# Designing a minibinder against dephospho-CoA kinase

The target is dephospho-CoA kinase: MPLIIGVAGAIATGKSSACKVLERHGAVHCDADKLVHTLYEPGKPAFDRIVTAFGEDVVGADGFIDRRMLGAKVFGKPKEMKRLGKAIGNIREAVDVVVEEWNATMGKADVAIMEAVSLIEAGYGEFCHQVWLFATRDQDLARQRLMVRNNFTEAEADQRLASQRPWEEREPASDVVLFNDGDLETLERQTLEAFHKTHQAWMADALPRSKYYDWWETVGRAKREAAEQERERSGS

Starting binder: MTRREVYERALASAKQVYRDSGGDEDISEENLVFMFAVAFQIFLAAVLGEDSGSSDDDDDDDEFEDIAEKGRAEIRAFLEELRR

Co-folded model of the target and the binder:
């Protein structure tokens, strides 16, 4: 079973660059926010469900779902969009498939990285041995990065920054916090330092229990209680 | 139809599925973002002939991911409004 590190952070915090550094050092990497590109490949559960729901004519000559054909069956048709939603399933199911493959095929010396913007809030830390948070404390710098690096307008950048959770609220769930307040080279060096320390402790059976588990138990209990109260209020 | 119009249609479609879901499904922010991303991807292919994610070109994937992040902000705002 490999060391699994969960990597969280808003867009333009350097988390993707950090994951590339870890890949160059032998880690296997999944970006959960990009699973849309592989979710319904042949052999995936969603592939079979899509073919069942929409017919074999959505399968192209190469054996993959023909996105043009599938889109044509769904575009502008709310009932068909609902059918597609059921067929593609829950994002957590797609993530679990990746983690199960890692646990089945990788050994203790191996490292796997799960990257997601909302990794902490989505509950993905449950299968991780460590949760890392990338953040930018300087809000003017964060806006500049969104506008310059990601081609956001000023209004789009402001909306994105206003909608994201402050890093301070996420820090209690994180074993490592890495601040991208300087240049990329400094962030990469800090990432490697944290990685070598974490991996060494893991190989020595000395890696502390993740802070995520206590945080999730508290947050998870509160979420469960809120959901139960909402069901009782709605008269389910 | 422009890419922006396809984006708006994908976003609206995801929101409509959420509204039409009833009380039987637990649709999280992440599931709604995921559904938007799938809708956007297949609508781009169907309407504009764009097949993102099948290319080895990282620039196409970065552009798709940037647009998906903009959609995430709108979906989060939508969900917060509904919780009031």
């Amino acid at each position: 079973m490999p060391l699994i590190i969960g990597v969280a952070g808003a867009i333009a915090t350097g988390k993707s660059s950090a994951c590339k550094v870890l890949e160059r050092h032998g880690a296997v990497h999944c970006d959960a926010d990009k699973l849309v590109h592989t979710l319904y490949e042949p052999g995936k559960p969603a592939f079979d469900r899509i073919v069942t729901a929409f017919g074999e004519d959505v399968v192209g000559a190469d054996g993959f779902i023909d996105r043009r054909m599938l889109g044509a069956k769904v575009f502008g048709k709310p009932k068909e969009m609902k059918r597609l939603g059921k067929a593609i399933g829950n994002i957590r199911e797609a993530v679990d498939v990746v983690v199960e493959e890692w646990n089945a095929t990788m050994g203790k010396a191996d490292v796997a990285i799960m990257e997601a913007v909302s990794l902490i809030e989505a509950g993905y830390g449950e299968f991780c041995h460590q949760v890392w948070l990338f953040a930018t404390r300087d809000q003017d710098l964060a806006r500049q990065r969104l506008m310059v690096r990601n081609n956001f307008t000023e209004a789009e950048a402001d909306q994105r920054l206003a909608s994201q959770r402050p890093w301070e609220e996420r820090e209690p769930a994180s074993d490592v916090v890495l601040f991208n307040d300087g240049d990329l080279e400094t962030l990469e060096r800090q990432t490697l330092e944290a990685f070598h320390k974490t991996h060494q402790a893991w190989m020595a059976d000395a890696l502390p229990r993740s802070k995520y588990y206590d945080w999730w138990e508290t947050v998870g209990r509160a979420k469960r209680e809120a959901a139960e109260q909402e069901r009782e209020r709605s008269g389910s | 139809m422009t890419r922006r119009e396809v984006y708006e249609r994908a976003l609206a479609s995801a929101k409509q599925v959420y509204r039409d879901s009833g009380g039987d499904e637990d649709i999280s922010e992440e599931n709604l973002v995921f559904m938007f991303a799938v809708a956007f991807q297949i609508f781009l292919a169907a309407v504009l002939g764009e097949d993102s994610g099948s290319s080895d070109d990282d620039d196409d994937d970065d552009e798709f991911e940037d647009i998906a992040e903009k959609g995430r902000a709108e979906i989060r705002a939508f969900l917060e409004e509904l919780r009031r």

All structures and binding outcomes here are computed, not measured.

## The binder's second helix and its neighbors

What does Phe34Tyr + Ala45Glu + Ala46Glu do to the starting binder? Its Phe34 rests against target Leu35, Val36, Leu39 and Ile91, while the alanines cover target Arg67, Arg68 and Gly71.

Prediction: A large predicted loss, so the starting design remains the current lead, the basis for each candidate until one surpasses it. Glu45 forms a salt bridge with target Arg67, but neither glutamate keeps contact with target Arg68. Burying the tyrosine hydroxyl among hydrophobic residues may also be costly.

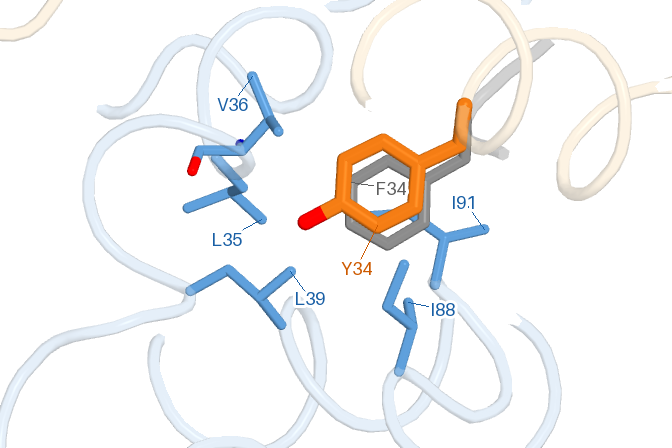
Phe34Tyr beside target Leu35, Val36 and Ile91, with the old side chain gray, the new one orange and target residues blue. Dashes in these pictures mark polar contacts in a single prediction; the text follows the consensus of the predictions, so the two can differ.

How does Phe34Tyr + Ile42Gln + Phe43Arg fare? Further along from Phe34, Ile42 touches target Arg67, Leu70 and Gly71, and Phe43 meets target Val74 and Phe75.

Prediction: It scores far below the current lead. No reliable binding arrangement emerges, plausibly because three nonpolar contacts become more polar together.

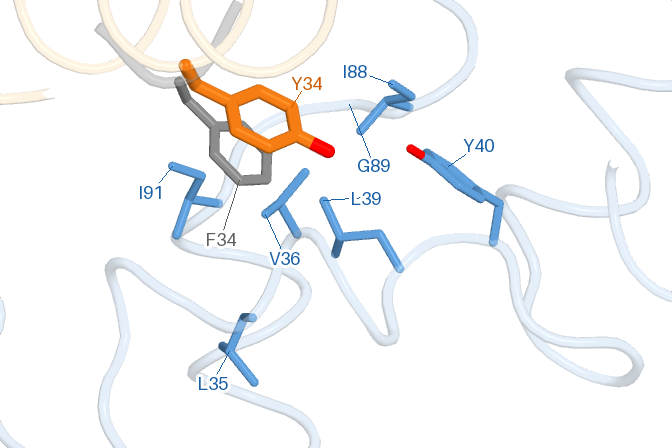
Phe34Tyr among target Val36, Leu39, Ile88 and Ile91.

What about Met1Phe + Ala45Glu? Met1 lies against target Phe75, and Ala45 against target Arg67 and Arg68.

Prediction: This is a poorer predicted binder. Phe1 keeps the contact with target Phe75, and Glu45 again pairs with target Arg67 while leaving Arg68. The salt bridge may not repay the lost packing, though either change could be responsible.

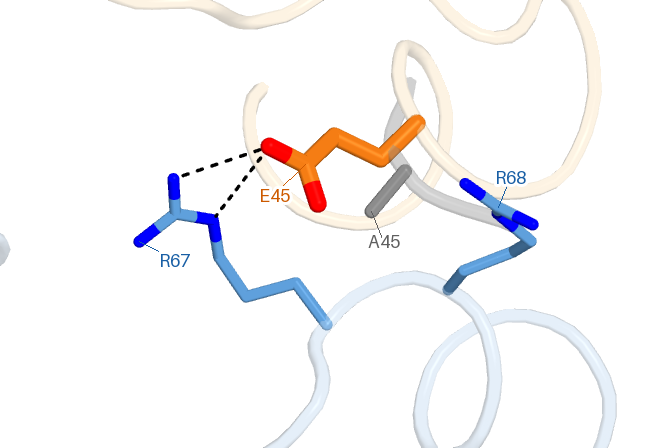
Ala45Glu beside target Arg67 and Arg68.

What follows from Ile42Trp + Phe43His, where the old pair covers target Arg67, Leu70, Gly71, Val74 and Phe75?

Prediction: The pair is computed to be strongly unfavorable. Trp42 hydrogen-bonds to target Tyr40 and reaches Leu84 and Ile88, while binder His43 keeps the old partners. However, the binder shifts and its Asn31 and Val38 lose contacts, suggesting that tryptophan is too bulky here.

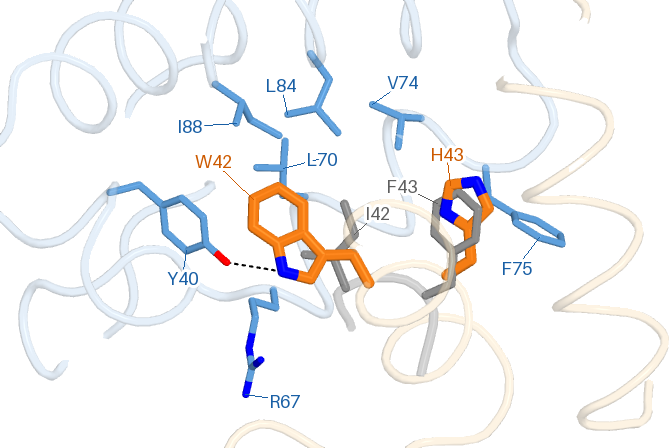
Ile42Trp + Phe43His with target Tyr40, Leu70, Val74 and Phe75.

How does Glu30His + Asn31Ser + Arg76Thr compare? The original residues hydrogen-bond to target Ser118, the Ile91 backbone and the Ser163 backbone, respectively.

Prediction: It is far inferior by the score. His30 bonds to target Tyr124 instead, while Ser31 and Thr76 hardly reach the target. They are probably too short to preserve the backbone hydrogen bonds.

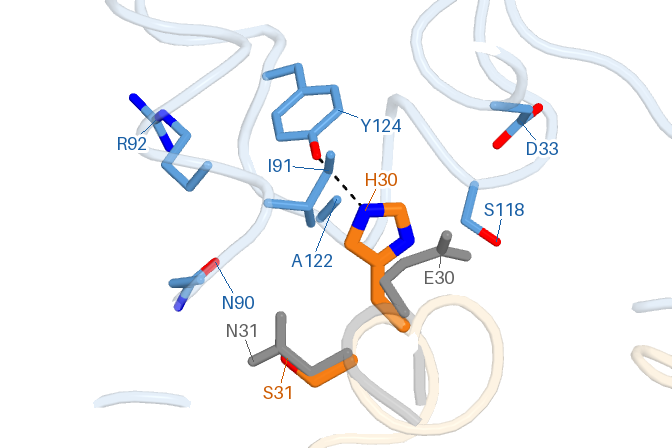
Glu30His + Asn31Ser near target Asn90, Ile91, Ser118 and Tyr124.

What happens with Val17Gly + Val38Trp + Arg76Lys? Val17 touches target Met81, Val38 sits against target Val36 and Ile88, and Arg76 contacts target Ser163 and Arg165.

Prediction: A much poorer predicted binder results, and its placement is uncertain. Tryptophan may overcrowd a valine-sized space, and glycine may loosen the first helix.

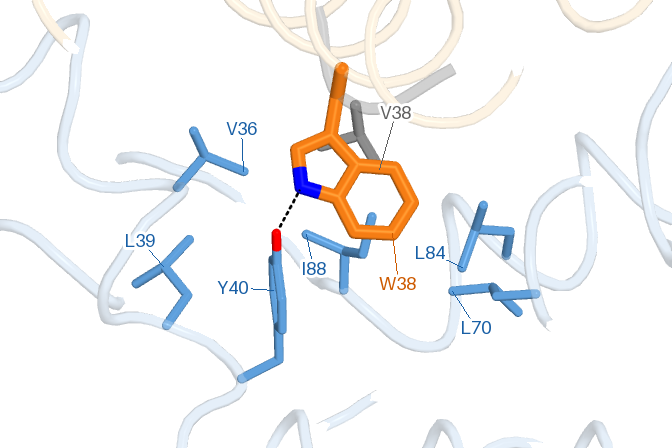
Val38Trp among target Val36, Leu39, Tyr40 and Ile88.

What is the effect of Gln41Glu + Ser54Thr? Gln41 hydrogen-bonds to target His37, Tyr40 and Arg67, and binder Ser54 only grazes that arginine.

Prediction: It scores about level with the current lead and is not adopted. Glu41 keeps the bonds to target His37 and Tyr40 and forms a salt bridge with Arg67, while binder Thr54 stays marginal. One polar contact seems to replace another of similar worth.

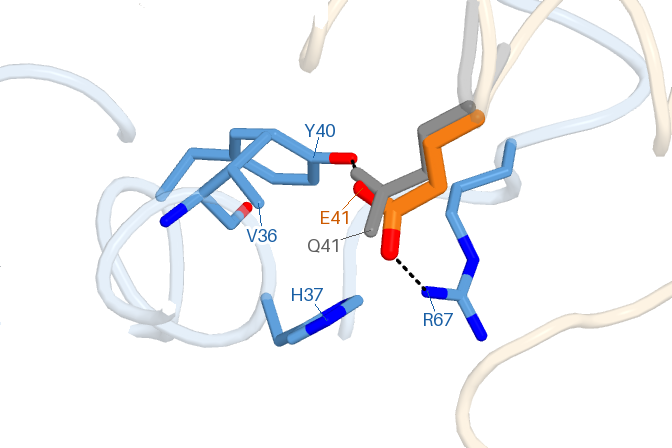
Gln41Glu with target His37, Tyr40 and Arg67.

Where does Ser13Ile + Ile42Ser + Ser52Thr land? Ser13 touches target Met81, Ile42 lies against target Arg67, Leu70 and Gly71, and Ser52 makes a backbone hydrogen bond with target Arg67.

Prediction: A large predicted loss, with no dependable model of the complex. Serine at 42 probably gives up needed hydrophobic packing, although the other changes may contribute.

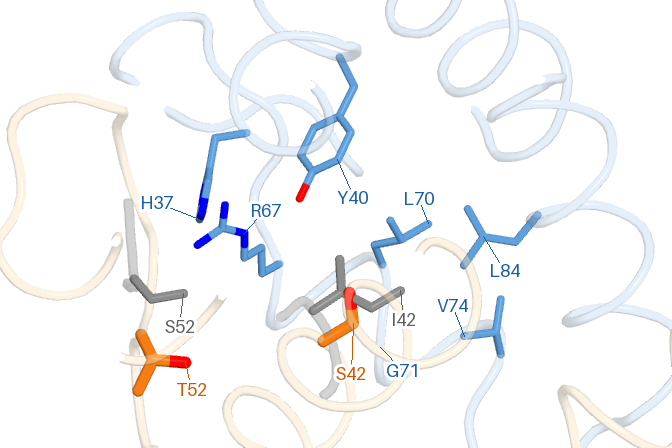
Ile42Ser + Ser52Thr near target Arg67, Leu70 and Gly71.

## Contacts across the three helices

What comes of Val17Leu + Gln41Glu + Ala68Arg? Val17 contacts target Met81, Gln41 bonds to target His37, Tyr40 and Arg67, and binder Ala68 has no consistent partner.

Prediction: This is a better predicted binder and becomes the current lead, with all three changes carried forward. Leu17 reaches target Lys82 as well as Met81. Binder Glu41 and Arg68 form salt bridges with target Arg67 and Asp33, respectively. Since the earlier Gln41Glu candidate was neutral, the added reach at 17 or 68 is the likelier cause.

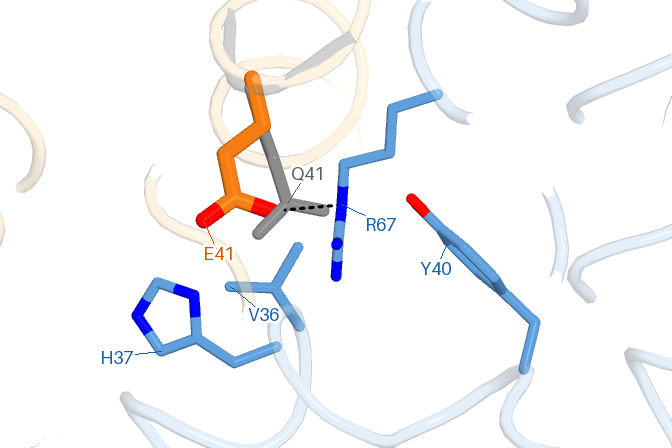
Gln41Glu beside target Val36, His37, Tyr40 and Arg67.

How does the new lead respond to Gly23Tyr + Asn31Trp + Asp51His? Gly23 makes no lasting contact, Asn31 bonds to the backbone of target Ile91, and Asp51 pairs with target Arg67.

Prediction: The combination is computed to be unfavorable. Tyr23 finds no partner, Trp31 leans on target Gly85, and His51 only brushes target Arg67. The new packing apparently cannot replace a hydrogen bond and a salt bridge.

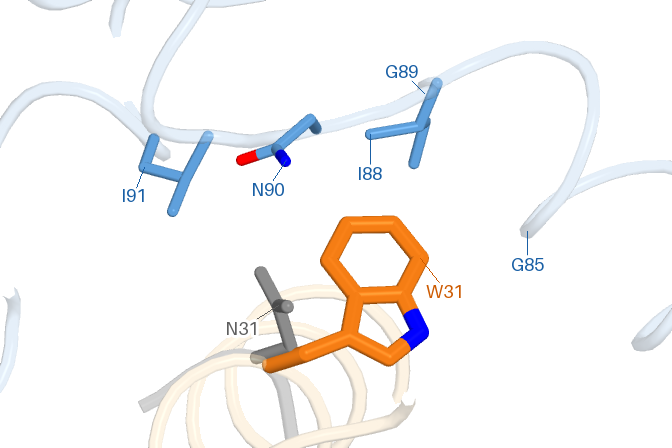
Asn31Trp near target Gly85, Asn90 and Ile91.

What does Phe34Gln + Met35Asp do? Phe34 now nestles among target Val36, Leu39, Ile88, Asn90 and Ile91, with Met35 against target Gly85 and Ile88.

Prediction: It scores far below the current lead. Gln34 hydrogen-bonds to the target backbone at Gly89 and Ile91, but binder Asp35 is nearly out of contact. This patch appears to need nonpolar coverage more than extra hydrogen bonds.

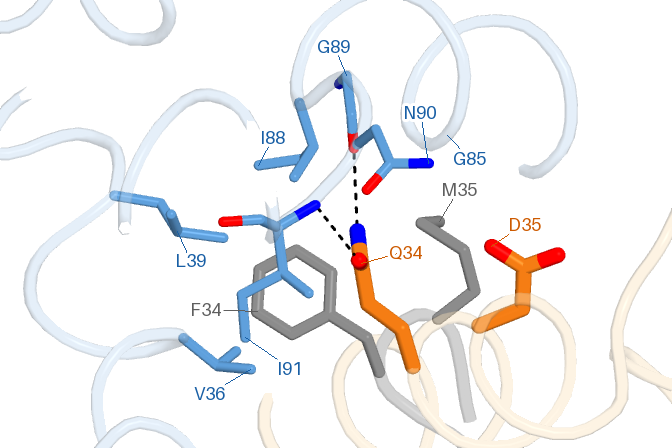
Phe34Gln + Met35Asp with target Val36, Gly85, Ile88 and Ile91.

And Ile42Leu + Asp61Gln? Ile42 meets target Arg67, Leu70 and Gly71, while Asp61, in a binder loop, forms a salt bridge with target Lys34.

Prediction: A predicted gain, and both changes join the current lead. Leu42 touches target Arg67 and Leu70, while binder Gln61 has no stable contact. Elsewhere, Asn31 gains a bond to the backbone of target Gly89, and Glu69 regains a salt bridge with target Arg160. Leucine's shape may let the helix settle better, but neither change is tested alone.

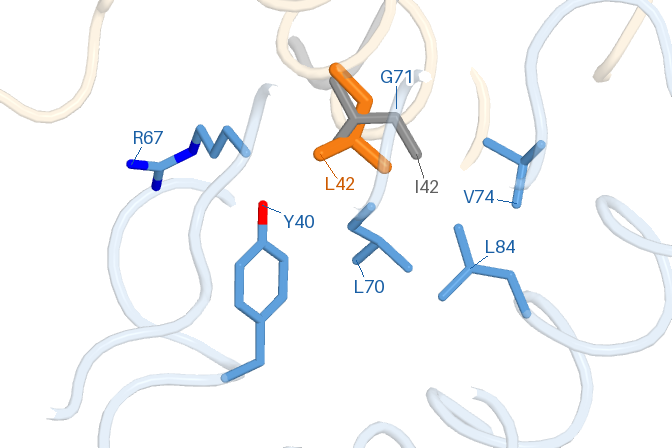
Ile42Leu among target Arg67, Leu70 and Gly71.

How does Phe43Tyr + Asp62Ile + Glu65Asp perform? Phe43 lies against target Val74 and Phe75, binder Asp62 lacks a regular partner, and Glu65 touches target Ile11.

Prediction: It is essentially tied by the score, so the current lead stands. Tyr43 adds target Met81 to its contacts and Ile62 reaches target Asn150, but the shorter Asp65 mostly withdraws. Gains and losses may cancel, and tyrosine seems tolerable at 43.

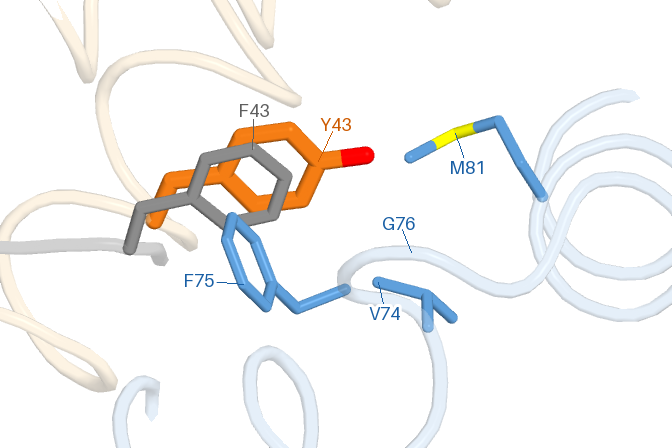
Phe43Tyr beside target Val74, Phe75 and Met81.

## Polar contacts around target Asp33 and Ser118

What results from Glu30His + Phe43Val + Arg72Ile? Glu30 touches target Ser118 and Ala122, and Phe43 meets target Val74 and Phe75. Arg72 pairs with target Asp33, rests on Val117 and bonds to Ser118.

Prediction: The set is computed to be highly unfavorable. The binder cannot be placed with confidence; losing the aromatic ring and the arginine's polar links are both plausible causes.

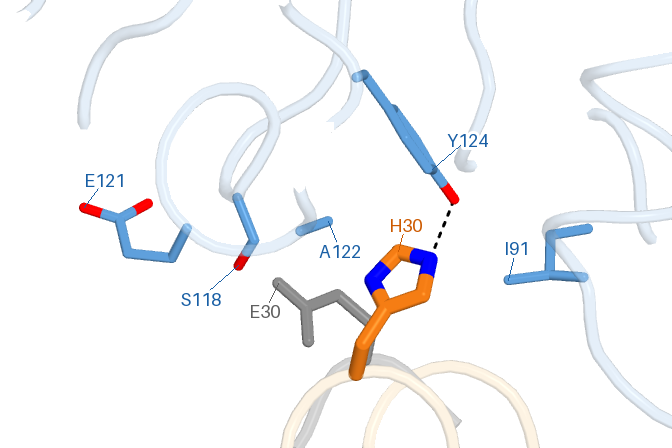
Glu30His near target Ser118, Ala122 and Tyr124.

What about Asp20Thr + Arg72Lys + Glu74Lys? Arg72 links target Asp33 and Ser118, whereas binder Asp20 and Glu74 merely skim target Lys82 and Gln159.

Prediction: This candidate is inferior by the score. Thr20 gains a backbone hydrogen bond with target Lys82 and binder Lys74 stays peripheral, but Lys72 scarcely meets target Asp33. Positive charge alone seems insufficient, perhaps because arginine's broad tip can engage several partners at once.

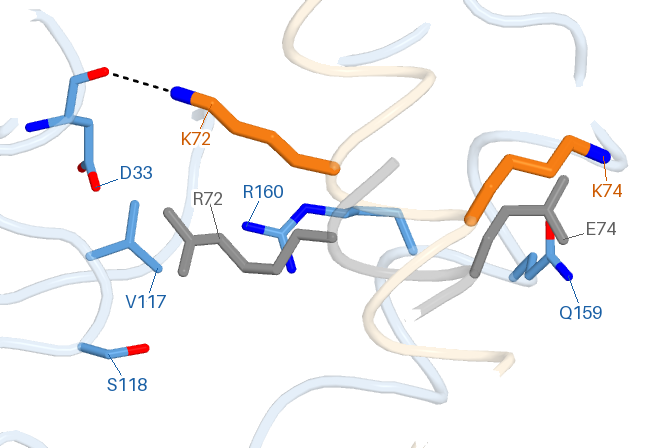
Arg72Lys + Glu74Lys with target Asp33, Ser118 and Gln159.

Where does Glu30His + Arg68Glu stand? Glu30 sits against target Ser118 and Ala122, and binder Arg68 touches target Asp33 and bonds to its backbone.

Prediction: It is a far poorer predicted binder. His30 again bonds to target Tyr124, while Glu68 leaves target Asp33, possibly repelled by its negative charge. Histidine may share the blame, since every candidate carrying Glu30His scores far below its parent.

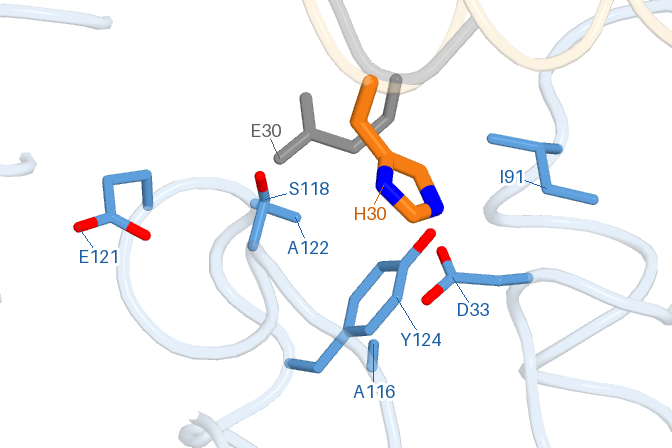
Glu30His among target Ile91, Ser118, Ala122 and Tyr124.

## The nonpolar patches at target Phe75 and Ile91

What happens with Ala46Leu + Val47Phe, where the old residues touch target Gly71 and Phe75, respectively?

Prediction: The pair is computed to be roughly neutral and is not kept. Both new side chains contact target Phe75, and Leu46 also meets target Ala72. Binder Met1 and Phe43 lose contacts, however, so the extra bulk may simply redistribute packing.

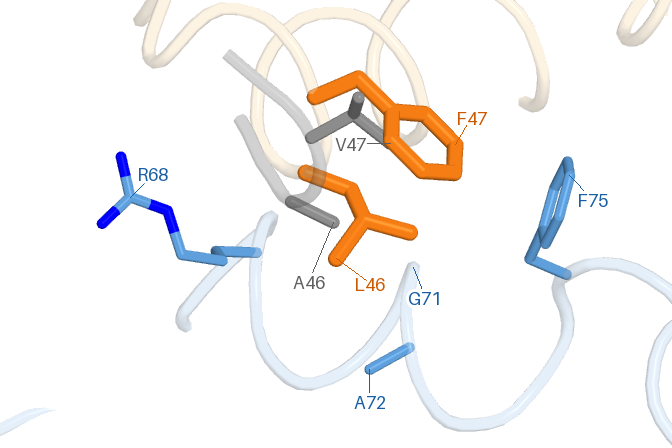
Ala46Leu + Val47Phe beside target Gly71, Ala72 and Phe75.

How does Phe34Ile + Ala73Tyr + Glu74Ser fare? Phe34 contacts target Leu35, Val36 and Ile91, Ala73 fits against target Gln159 and Arg160, and Glu74 grazes target Gln159.

Prediction: A large predicted loss. The binder shifts, Ile34 retains only target Val36, and binder Tyr73 and Ser74 hold no steady contacts. Isoleucine may underfill its site, while tyrosine may not fit where alanine does.

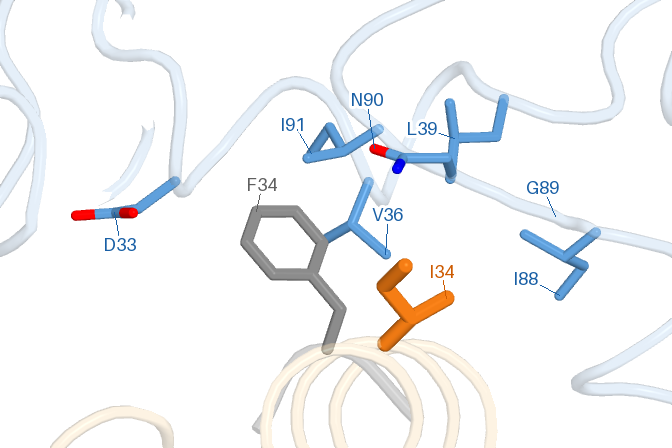
Phe34Ile with target Val36, Leu39, Ile88 and Ile91.

## The whole interface

The best design overall carries Val17Leu + Gln41Glu + Ile42Leu + Asp61Gln + Ala68Arg. It is a better predicted binder than the starting design, with a confidently modelled interface.

Final sequence: MTRREVYERALASAKQLYRDSGGDEDISEENLVFMFAVAFELFLAAVLGEDSGSSDDDDDQDEFEDIREKGRAEIRAFLEELRR

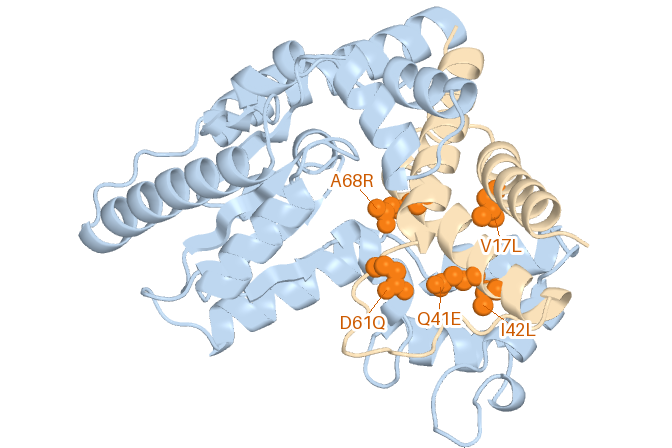
The final complex, with the target pale blue, the binder pale orange and side chains that differ from the start as orange spheres.

What does this target want from a binder? Because the changes come in groups, preferences at single positions are inferences. The predictions favor a hydrophobic face on the binder's second helix: Phe34 against target Leu35, Val36 and Ile91; Met35 and a compact Val38 against target Ile88; a medium aliphatic residue such as Leu42 against target Leu70; and phenylalanine or tyrosine at 43 against target Val74 and Phe75. Binder Leu17 extends this packing to target Met81 and Lys82.

Around that face, they favor polar side chains with suitable reach: Asn31 for the target backbone at Gly89 and Ile91, glutamate or glutamine at 41 for target His37 and Arg67, arginines at 68 and 72 for target Asp33, and Glu30 and Arg76 near target Ser118.

The predictions disfavor polar replacements at binder positions 34, 35 and 42, large rings at 31, 38, 42 and 73, histidine at 30, glutamate at 45 or 68, and shorter substitutes for the third helix's arginines. A new hydrogen bond or salt bridge is not expected to improve binding when it costs the central hydrophobic packing.